# Minibinder variants against a NACHT-NTPase and P-loop NTPases N-terminal domain-containing protein

The target is the NACHT-NTPase and P-loop NTPases N-terminal domain-containing protein from Cyanophyceae.

Target sequence: MDPITTAIVAALASDLTKTAIKHSYNALKSAFKKKFGSDSDLVEAVNGLEKKPDSEGRKATLQEEVENTKVNDDPDILQLAQDLLNQLKDQPGGEQVITQTISHVKYAATSGTGTASIGNVTEHQASEGN

Starting binder: NIEEDEKELEKLRKELDELIEEVLEKMDRVDETGSPEDYLKLYKAWLKSYKVLERMLEKARNNPKKRKQVIKMMEQDVRLMKMVFEDYLQQ

This is the structural model for those sequences.
């Protein structure tokens, strides 16, 4: 499982009013911006999910970009993500949010017939309209 | 004076929130300009926030859970700033 995607999705599903959670999230996002650039597809995927945190399509996009960039291989970024997960676990209901986040990602991959595994997006089909 | 420590911790949390917003602003500026002056401004803003974290650590001495949270935030700050300044030094 991808701890970086899980940390970001779970953080955005939480109410980010806690200083410790906000601090950890900001550190992780800043590390993305520093390593890949504010204009990178990875940072754009994070920004998109921030605008619609419940969007399954945007969660899948973030997961794809984390995989494509191999950011899980960066020990500093991986540690920042693990720190964010630990901060989320310390919140009331935090482990439940993380568990639900992992379950939704697993469900989407399992219930994705040929569509998800082909990388087909409903938005692209609507775009093609014909 | 445990009650006074908790009141001070809440005040410091609010101060930290404000200082973190300044740090984020300065990081964006560094990304835009890359100038040594902007790196210095970022470092100064970061030092202010780190000093608040040190004060929070002292006021949390009787609350192990909060003390661990503060230590973790301090570790995160150091890790991020190492990444930022290593990139600067490699130019």
């Amino acid at each position: 499982m991808d701890p970086i995607t899980t940390a970001i999705v779970a953080a955005l599903a939480s109410d980010l009013t806690k200083t410790a959670i906000k601090h950890s999230y900001n550190a992780l996002k800043s590390a993305f911006k520093k390593k890949f650039g504010s204009d990178s597809d990875l940072v754009e995927a994070v920004n998109g999910l921030e605008k619609k945190p419940d969007s399954e399509g945007r969660k899948a996009t973030l997961q794809e970009e984390v995989e494509n960039t191999k950011v899980n291989d960066d020990p500093d970024i991986l540690q920042l993500a693990q720190d964010l997960l630990n901060q989320l676990k310390d919140q009331p209901g935090g482990e439940q949010v993380i568990t639900q986040t992992i379950s939704h990602v697993k469900y989407a991959a399992t219930s994705g017939t040929g569509t998800a595994s082909i990388g087909n997006v409903t938005e692209h089909q609507a775009s093609e309209g014909n | 004076n445990i009650e006074e420590d908790e009141k001070e911790l809440e005040k410091l949390r609010k101060e930290l929130d404000e200082l973190i917003e300044e740090v984020l602003e300065k990081m964006d500026r560094v990304d835009e300009t890359g100038s040594p002056e902007d790196y210095l401004k970022l470092y100064k803003a970061w030092l202010k926030s780190y000093k608040v974290l040190e004060r929070m650590l002292e006021k949390a001495r009787n609350n192990p859970k909060k003390r661990k949270q503060v230590i973790k935030m301090m570790e995160q700050d150091v890790r991020l700033m190492k990444m930022v300044f290593e990139d600067y030094l490699q130019q």

All structures and binding effects here are predictions, so experiments could show something different.

## Variant 1: lysine 72 to valine, methionine 73 to leucine, aspartate 77 to alanine

Together, these mutations are predicted to diminish binding sharply. In the starting binder's third helix, Lys72 forms a salt bridge with target Asp83, Met73 rests against target Ala20 and His23, and Asp77 hydrogen bonds to that same histidine. The variant cannot be placed reliably on the target, so its contacts are unknown. Removing two polar anchors is a plausible cause. The starting binder remains the working design.

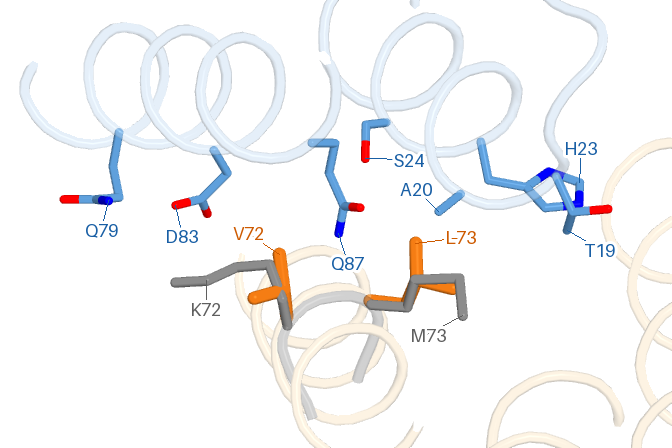
Binder methionine 73 to leucine and lysine 72 to valine near target Ala20, His23 and Asp83, with old side chains gray, new ones orange and target residues blue. The close-ups each come from a single predicted structure, whose polar contacts are dashed; a bond that most other predictions lack is treated as absent in the text.

## Variant 2: arginine 13 to glutamate

Glutamate at this first-helix position is predicted to boost binding greatly. Binder Arg13 only grazes target Thr19, whereas Glu13 settles against it. Nearby, binder Gln69 gains contact with target Ala20, and binder Met73 with target Thr19. The shorter, oppositely charged side chain may let this end of the binder sit more snugly, although it forms no salt bridge with the target. Glu13 enters the working design.

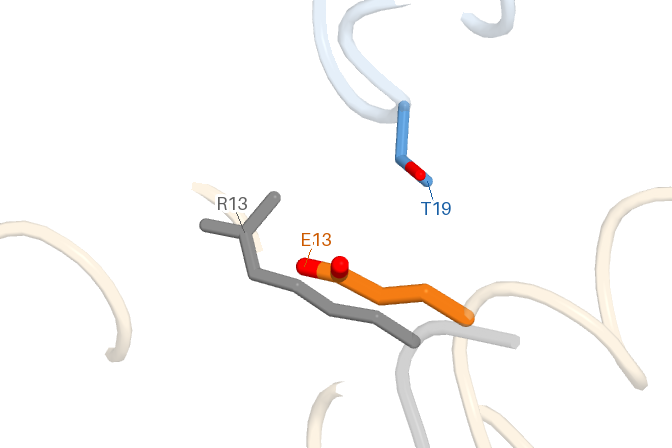
Binder arginine 13 to glutamate beside target Thr19.

## Variant 3: aspartate 17 to asparagine, leucine 24 to glutamine, glutamine 76 to asparagine

This combination is expected to hurt considerably and is not kept. Binder Asn17 hydrogen bonds to target Thr19, which the aspartate hardly reaches, and binder position 24 trades packing against target Asn26 for a hydrogen bond to target Ser30. Binder Asn76 still meets target Leu80 and Asp83 but loses the glutamine's hydrogen bond to target Ser24. An amide one carbon shorter may lack the reach, though its share of the damage is not isolated.

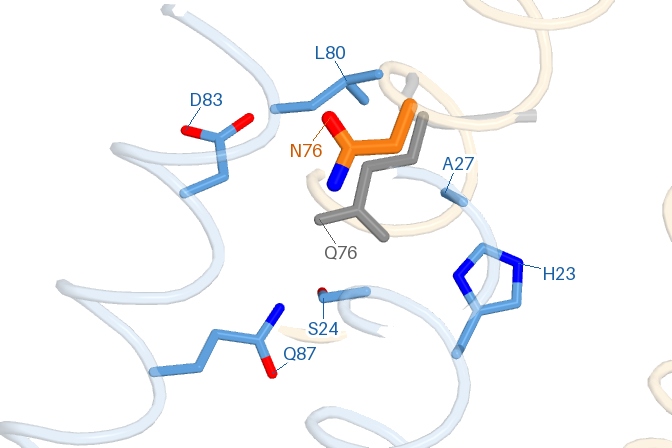
Binder glutamine 76 to asparagine among target Ser24, Leu80 and Asp83.

## Variant 4: glutamate 21 to tyrosine

The tyrosine is computed to be roughly neutral for binding. Glu21, on the binder's first helix, only brushes target Lys22, and Tyr21 finds no lasting partner on the target. A salt bridge appears between binder Asp17 and target Lys22, and binder Gln76 meets target His23, without net benefit. Position 21 seems peripheral, and the working design keeps its glutamate.

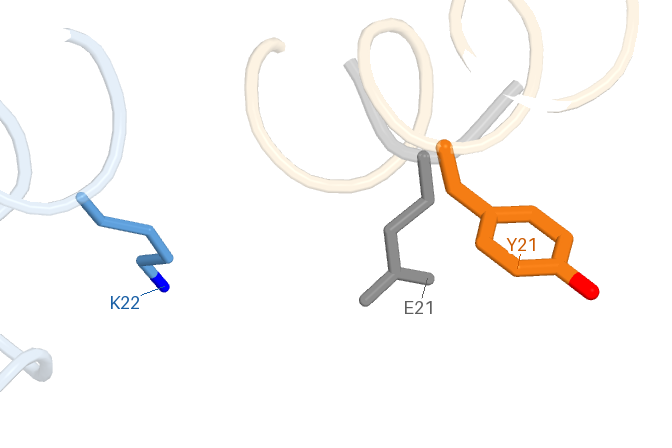
Binder glutamate 21 to tyrosine near target Lys22.

## Variant 5: methionine 73 to tyrosine, glutamine 76 to tryptophan, arginine 79 to isoleucine

These third-helix mutations are predicted to impair binding severely. Binder Tyr73 keeps the methionine's partners and adds a hydrogen bond to the backbone of target Ala20. Binder Trp76 spreads over more surface, with its hydrogen bond going to target Asp83 instead of Ser24. Binder Ile79 retains only target Leu80, giving up the arginine's salt bridge to target Asp76.

Binder Glu13, Met27 and Gln69 also lose their packing, which suggests that the bulky rings shift how the helices meet. The working design is unchanged.

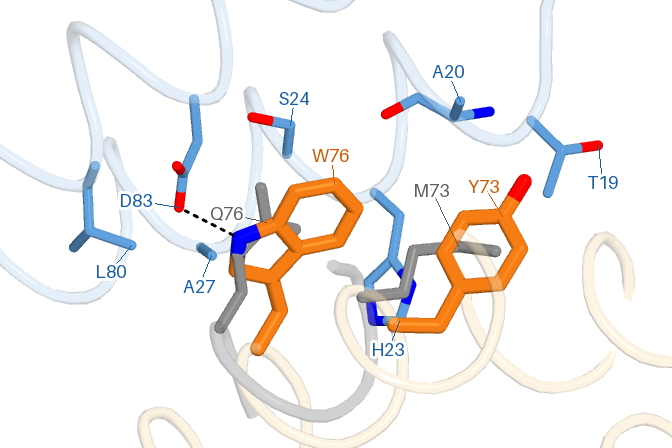
Binder glutamine 76 to tryptophan and methionine 73 to tyrosine, with target Ala20, His23, Ser24 and Asp83.

## Variant 6: methionine 73 to leucine

On its own, this mutation is computed to be strongly unfavorable, so methionine stays. Binder Leu73 still touches target Ala20 and His23 but no longer reaches target Thr19. Binder Asp17 picks up that threonine, while binder Lys72 stops packing against target Asp83. Leucine is similarly hydrophobic, so the difference probably lies in shape: methionine's longer, unbranched chain can stretch across the whole patch.

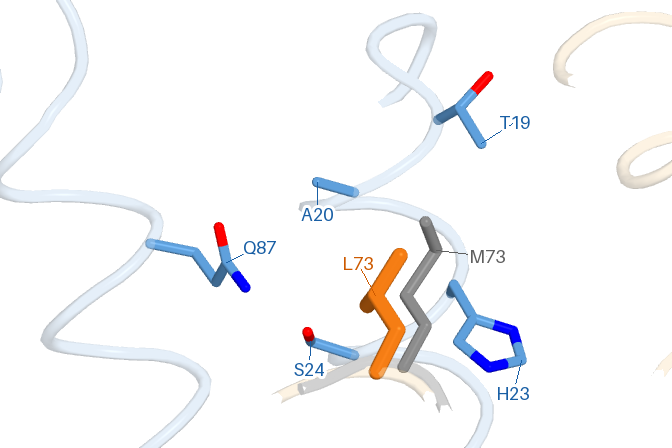
Binder methionine 73 to leucine against target Thr19, Ala20 and His23.

## Variant 7: glutamine 69 to valine, aspartate 77 to histidine, arginine 79 to lysine

Binding is predicted to diminish markedly with this set, and none of it is carried forward. Binder Val69 nearly loses the glutamine's contact with target Ala20. Binder His77 preserves a hydrogen bond to target His23, and binder Lys79 preserves the salt bridge to target Asp76 but no longer lies along target Gln79. Binder Leu80 also slips off target Ala31. Keeping the polar links may be insufficient when the packing around them thins.

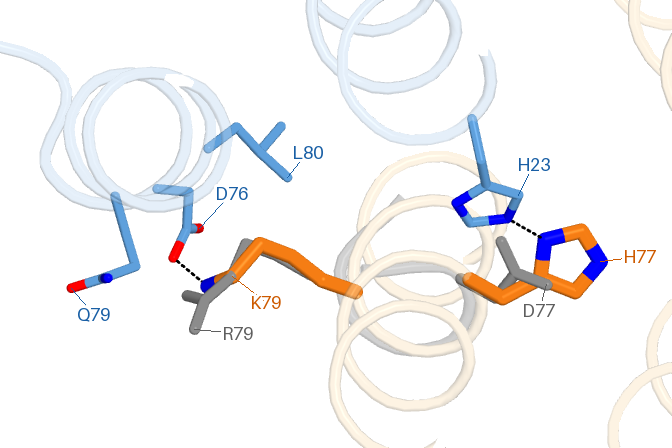
Binder arginine 79 to lysine and aspartate 77 to histidine, with target His23, Asp76, Gln79 and Leu80.

## Variant 8: leucine 80 to phenylalanine

Phenylalanine here is expected to hurt a great deal. Binder Leu80 nestles against target Ala27, Ser30 and Ala31, and of these Phe80 keeps only the serine. Such small residues offer a shallow surface close to the helix backbone, which probably accommodates leucine better than a rigid ring. New contacts from binder Ile20 and Met27 do not compensate, and leucine is retained.

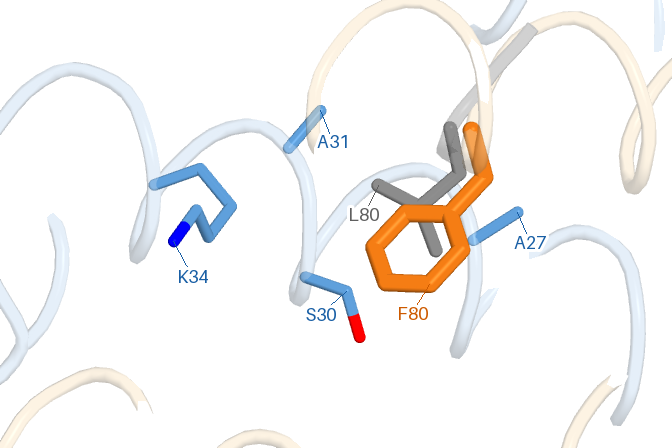
Binder leucine 80 to phenylalanine facing target Ala27, Ser30 and Ala31.

## Variant 9: glutamate 13 to glycine, aspartate 77 to leucine, arginine 79 to phenylalanine

The three together are computed to be highly unfavorable and are dropped. They remove the side chains that touch target Thr19, hydrogen bond to target His23 and pair with target Asp76. No dependable bound arrangement emerges, so new contacts cannot be described. The lost polar partners and glycine's tendency to loosen helices could both contribute.

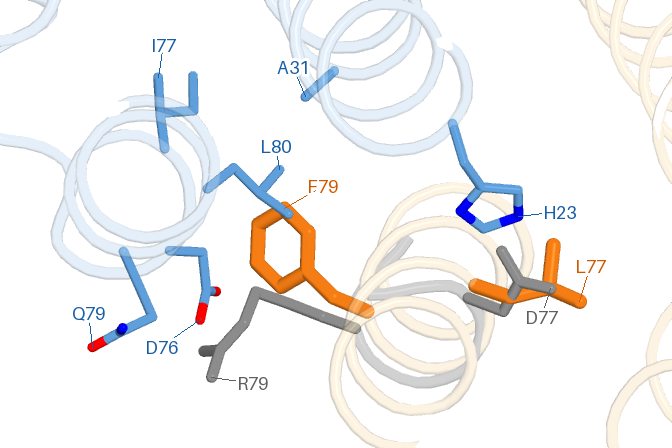
Binder arginine 79 to phenylalanine and aspartate 77 to leucine, overlaid on the working design's pose near target His23 and Asp76.

## Variant 10: lysine 14 to glutamate, valine 70 to isoleucine, lysine 72 to isoleucine

This variant is predicted to improve binding, and all three mutations join the working design. Binder position 72 gives up its salt bridge to target Asp83, and the isoleucine lies against both that aspartate and target Gln87. Binder Lys65 now hydrogen bonds to the backbone of target Asp90, and binder Gln69 gains a backbone hydrogen bond with target Gln87.

Closer seating along this target helix may outweigh the lost charge pair. Binder positions 14 and 70 make no persistent target contact before or after, but they could act through overall charge or internal packing, so the credit belongs to the set.

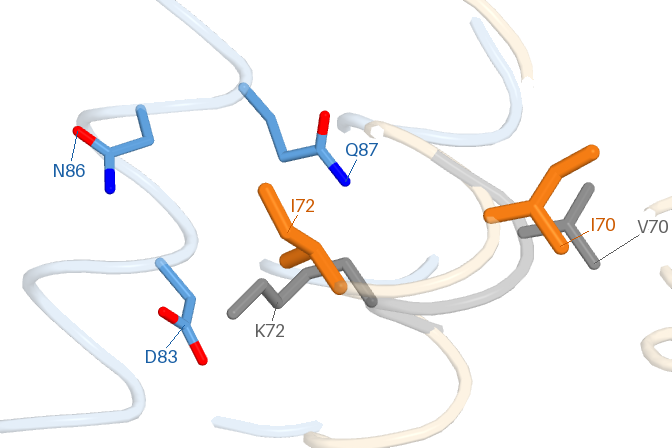
Binder lysine 72 to isoleucine and valine 70 to isoleucine, with target Asp83, Asn86 and Gln87.

## Variant 11: aspartate 31 to phenylalanine

This first-helix mutation is expected to help. Binder Asp31 forms a salt bridge with target Lys34, while Phe31 lies against both target Lys33 and Lys34. Binder Leu80 also gains contact with target Ala27. Lysine has a long hydrocarbon stem, and covering two of them with a ring may be worth more than a charge pair that competes with water. Phe31 is carried forward.

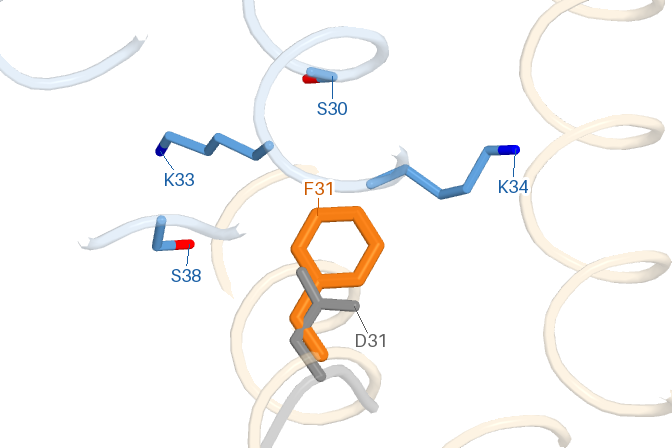
Binder aspartate 31 to phenylalanine beside target Lys33 and Lys34.

## Variant 12: methionine 27 to tyrosine, lysine 65 to asparagine, arginine 79 to methionine

Relative to the working design, these mutations are predicted to impair binding heavily, and they are set aside. Binder Tyr27 stays on target Ser30 and adds a hydrogen bond to its backbone, but binder Asn65 loses the lysine's hold on target Asp90. Binder Met79 covers the same residues as arginine without the salt bridge to target Asp76. Removing two positive charges opposite an acidic helix is a likely cost.

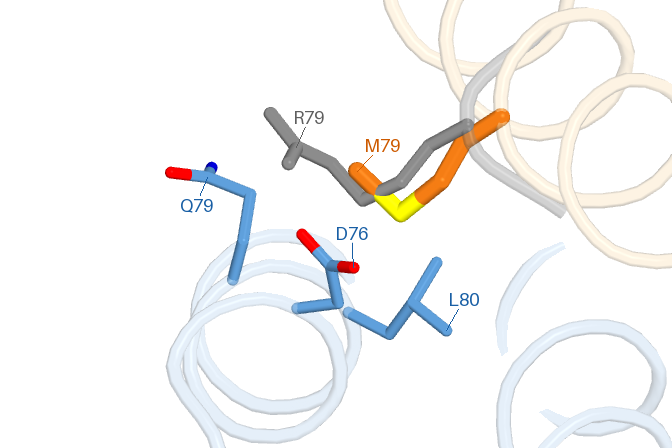
Binder arginine 79 to methionine against target Asp76, Gln79 and Leu80.

## Variant 13: glutamine 76 to phenylalanine

The swap is computed to be very unfavorable. Binder Phe76 keeps the glutamine's neighbors and adds target His23 and Ala27, but it cannot hydrogen bond to target Ser24. Binder Glu75 also ends up near the like-charged target Asp83. The asparagine and tryptophan variants lack the same hydrogen bond, suggesting that it matters more here than added surface. Gln76 stays.

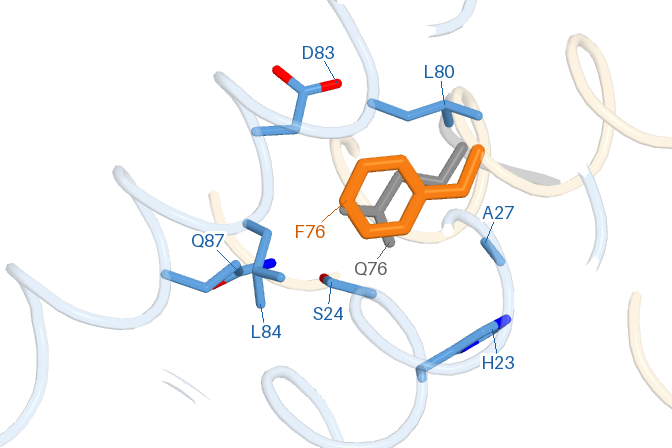
Binder glutamine 76 to phenylalanine among target His23, Ser24, Ala27 and Asp83.

## Variant 14: isoleucine 20 to glutamate, phenylalanine 31 to glutamine, methionine 73 to threonine

Making these three positions polar is expected to hurt badly, so the working design stands. Each new binder residue finds a hydrogen bond partner: Glu20 reaches target His23 and Asn26, Gln31 the backbone of target Lys33, and Thr73 target Gln87. However, the ring's packing over target Lys33 and Lys34 disappears, as does the methionine's over target Thr19 and Ala20. The new bonds probably cannot repay the lost packing and the cost of shedding water.

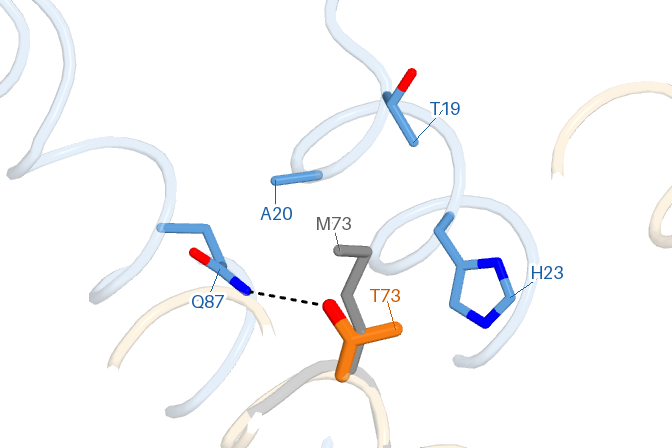
Binder methionine 73 to threonine with target Thr19, Ala20, His23 and Gln87.

## Variant 15: glutamate 13 to leucine, glutamine 69 to threonine, aspartate 77 to tyrosine

This trio is predicted to diminish binding steeply and is not adopted. Binder Leu13 still touches target Thr19. Binder Thr69 keeps the backbone hydrogen bond with target Gln87 but loses the glutamine's packing there and at target Ala20. Binder Tyr77 leans on target His23 without the aspartate's hydrogen bond, and binder Met73 leaves target Thr19. Any of these losses could matter.

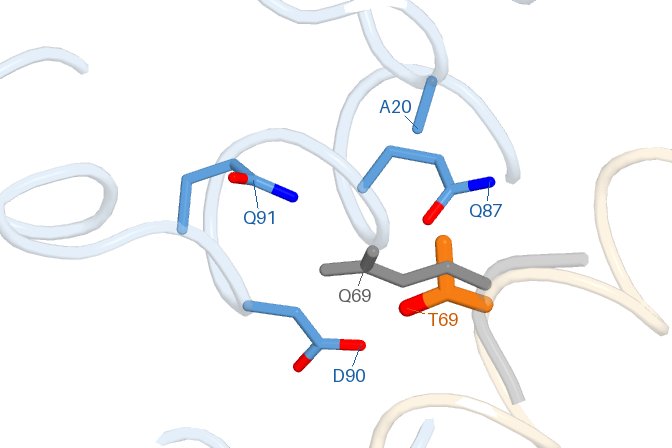
Binder glutamine 69 to threonine near target Ala20 and Gln87.

## Variant 16: phenylalanine 31 to glutamine, leucine 80 to isoleucine, methionine 83 to asparagine

In combination, these are predicted to impair binding greatly, and none is kept. Binder Gln31 again exchanges packing over the lysines for a hydrogen bond to the backbone of target Lys33. Binder Ile80 holds target Ala27 but loses target Ser30 and Ala31. Binder Asn83 touches target Lys34, abandoning the methionine's site at target Ala31, Asp76 and Ile77. The likely cost is a much thinner hydrophobic patch.

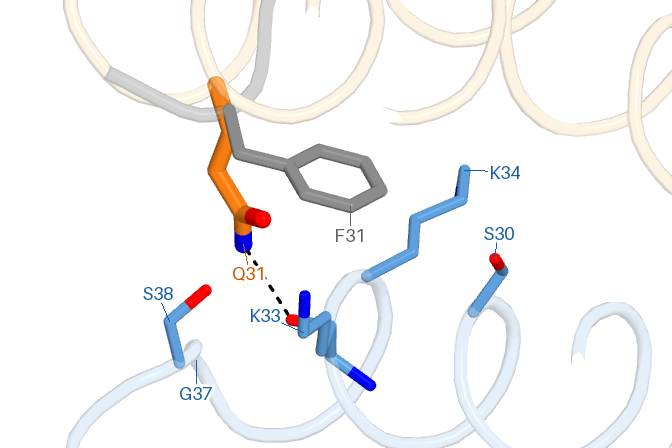
Binder phenylalanine 31 to glutamine beside target Lys33 and Lys34.

## The resulting design

The best design overall is variant 11, predicted to bind far better than the start. It carries arginine 13 to glutamate, lysine 14 to glutamate, aspartate 31 to phenylalanine, valine 70 to isoleucine and lysine 72 to isoleucine, and its interface is modelled with confidence.

Final sequence: NIEEDEKELEKLEEELDELIEEVLEKMDRVFETGSPEDYLKLYKAWLKSYKVLERMLEKARNNPKKRKQIIIMMEQDVRLMKMVFEDYLQQ

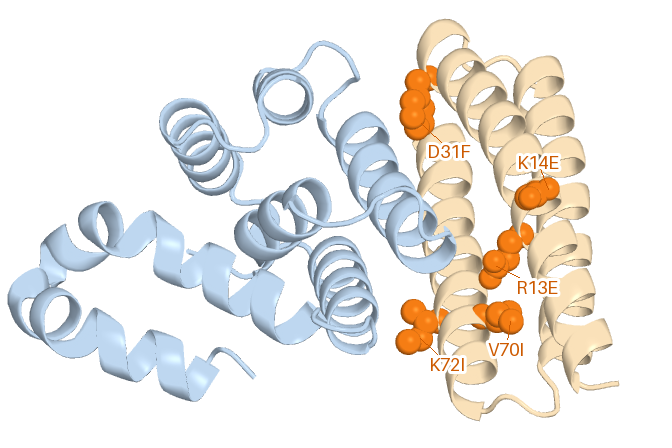
The whole final complex, with the target pale blue, the binder pale orange and side chains that differ from the start as orange spheres.

## What this target wants from a binder

The predictions favor hydrophobic side chains of particular shapes on the binder's first and third helices. Single mutations support flexible Met73 across target Thr19, Ala20 and His23, Leu80 on the shallow surface around target Ala27 and Ala31, and aromatic Phe31 over target Lys33 and Lys34. Binder Ile72 and Met83 extend this packing, although they are tested only in combinations.

Among the binder's polar residues, the clearest preferences are glutamine at 76, which reaches target Ser24, and glutamate over arginine at 13. Combined mutations also point to keeping Asp77 for target His23, Gln69 for target Ala20 and Gln87, and the long, positive Arg79 and Lys65 for target Asp76 and Asp90.

The predictions disfavor aromatic rings at binder positions 76 and 80, shorter branched residues at 73, and polar replacements across the hydrophobic patches. Extra contacts or hydrogen bonds are not expected to help reliably when they displace a side chain that already fits.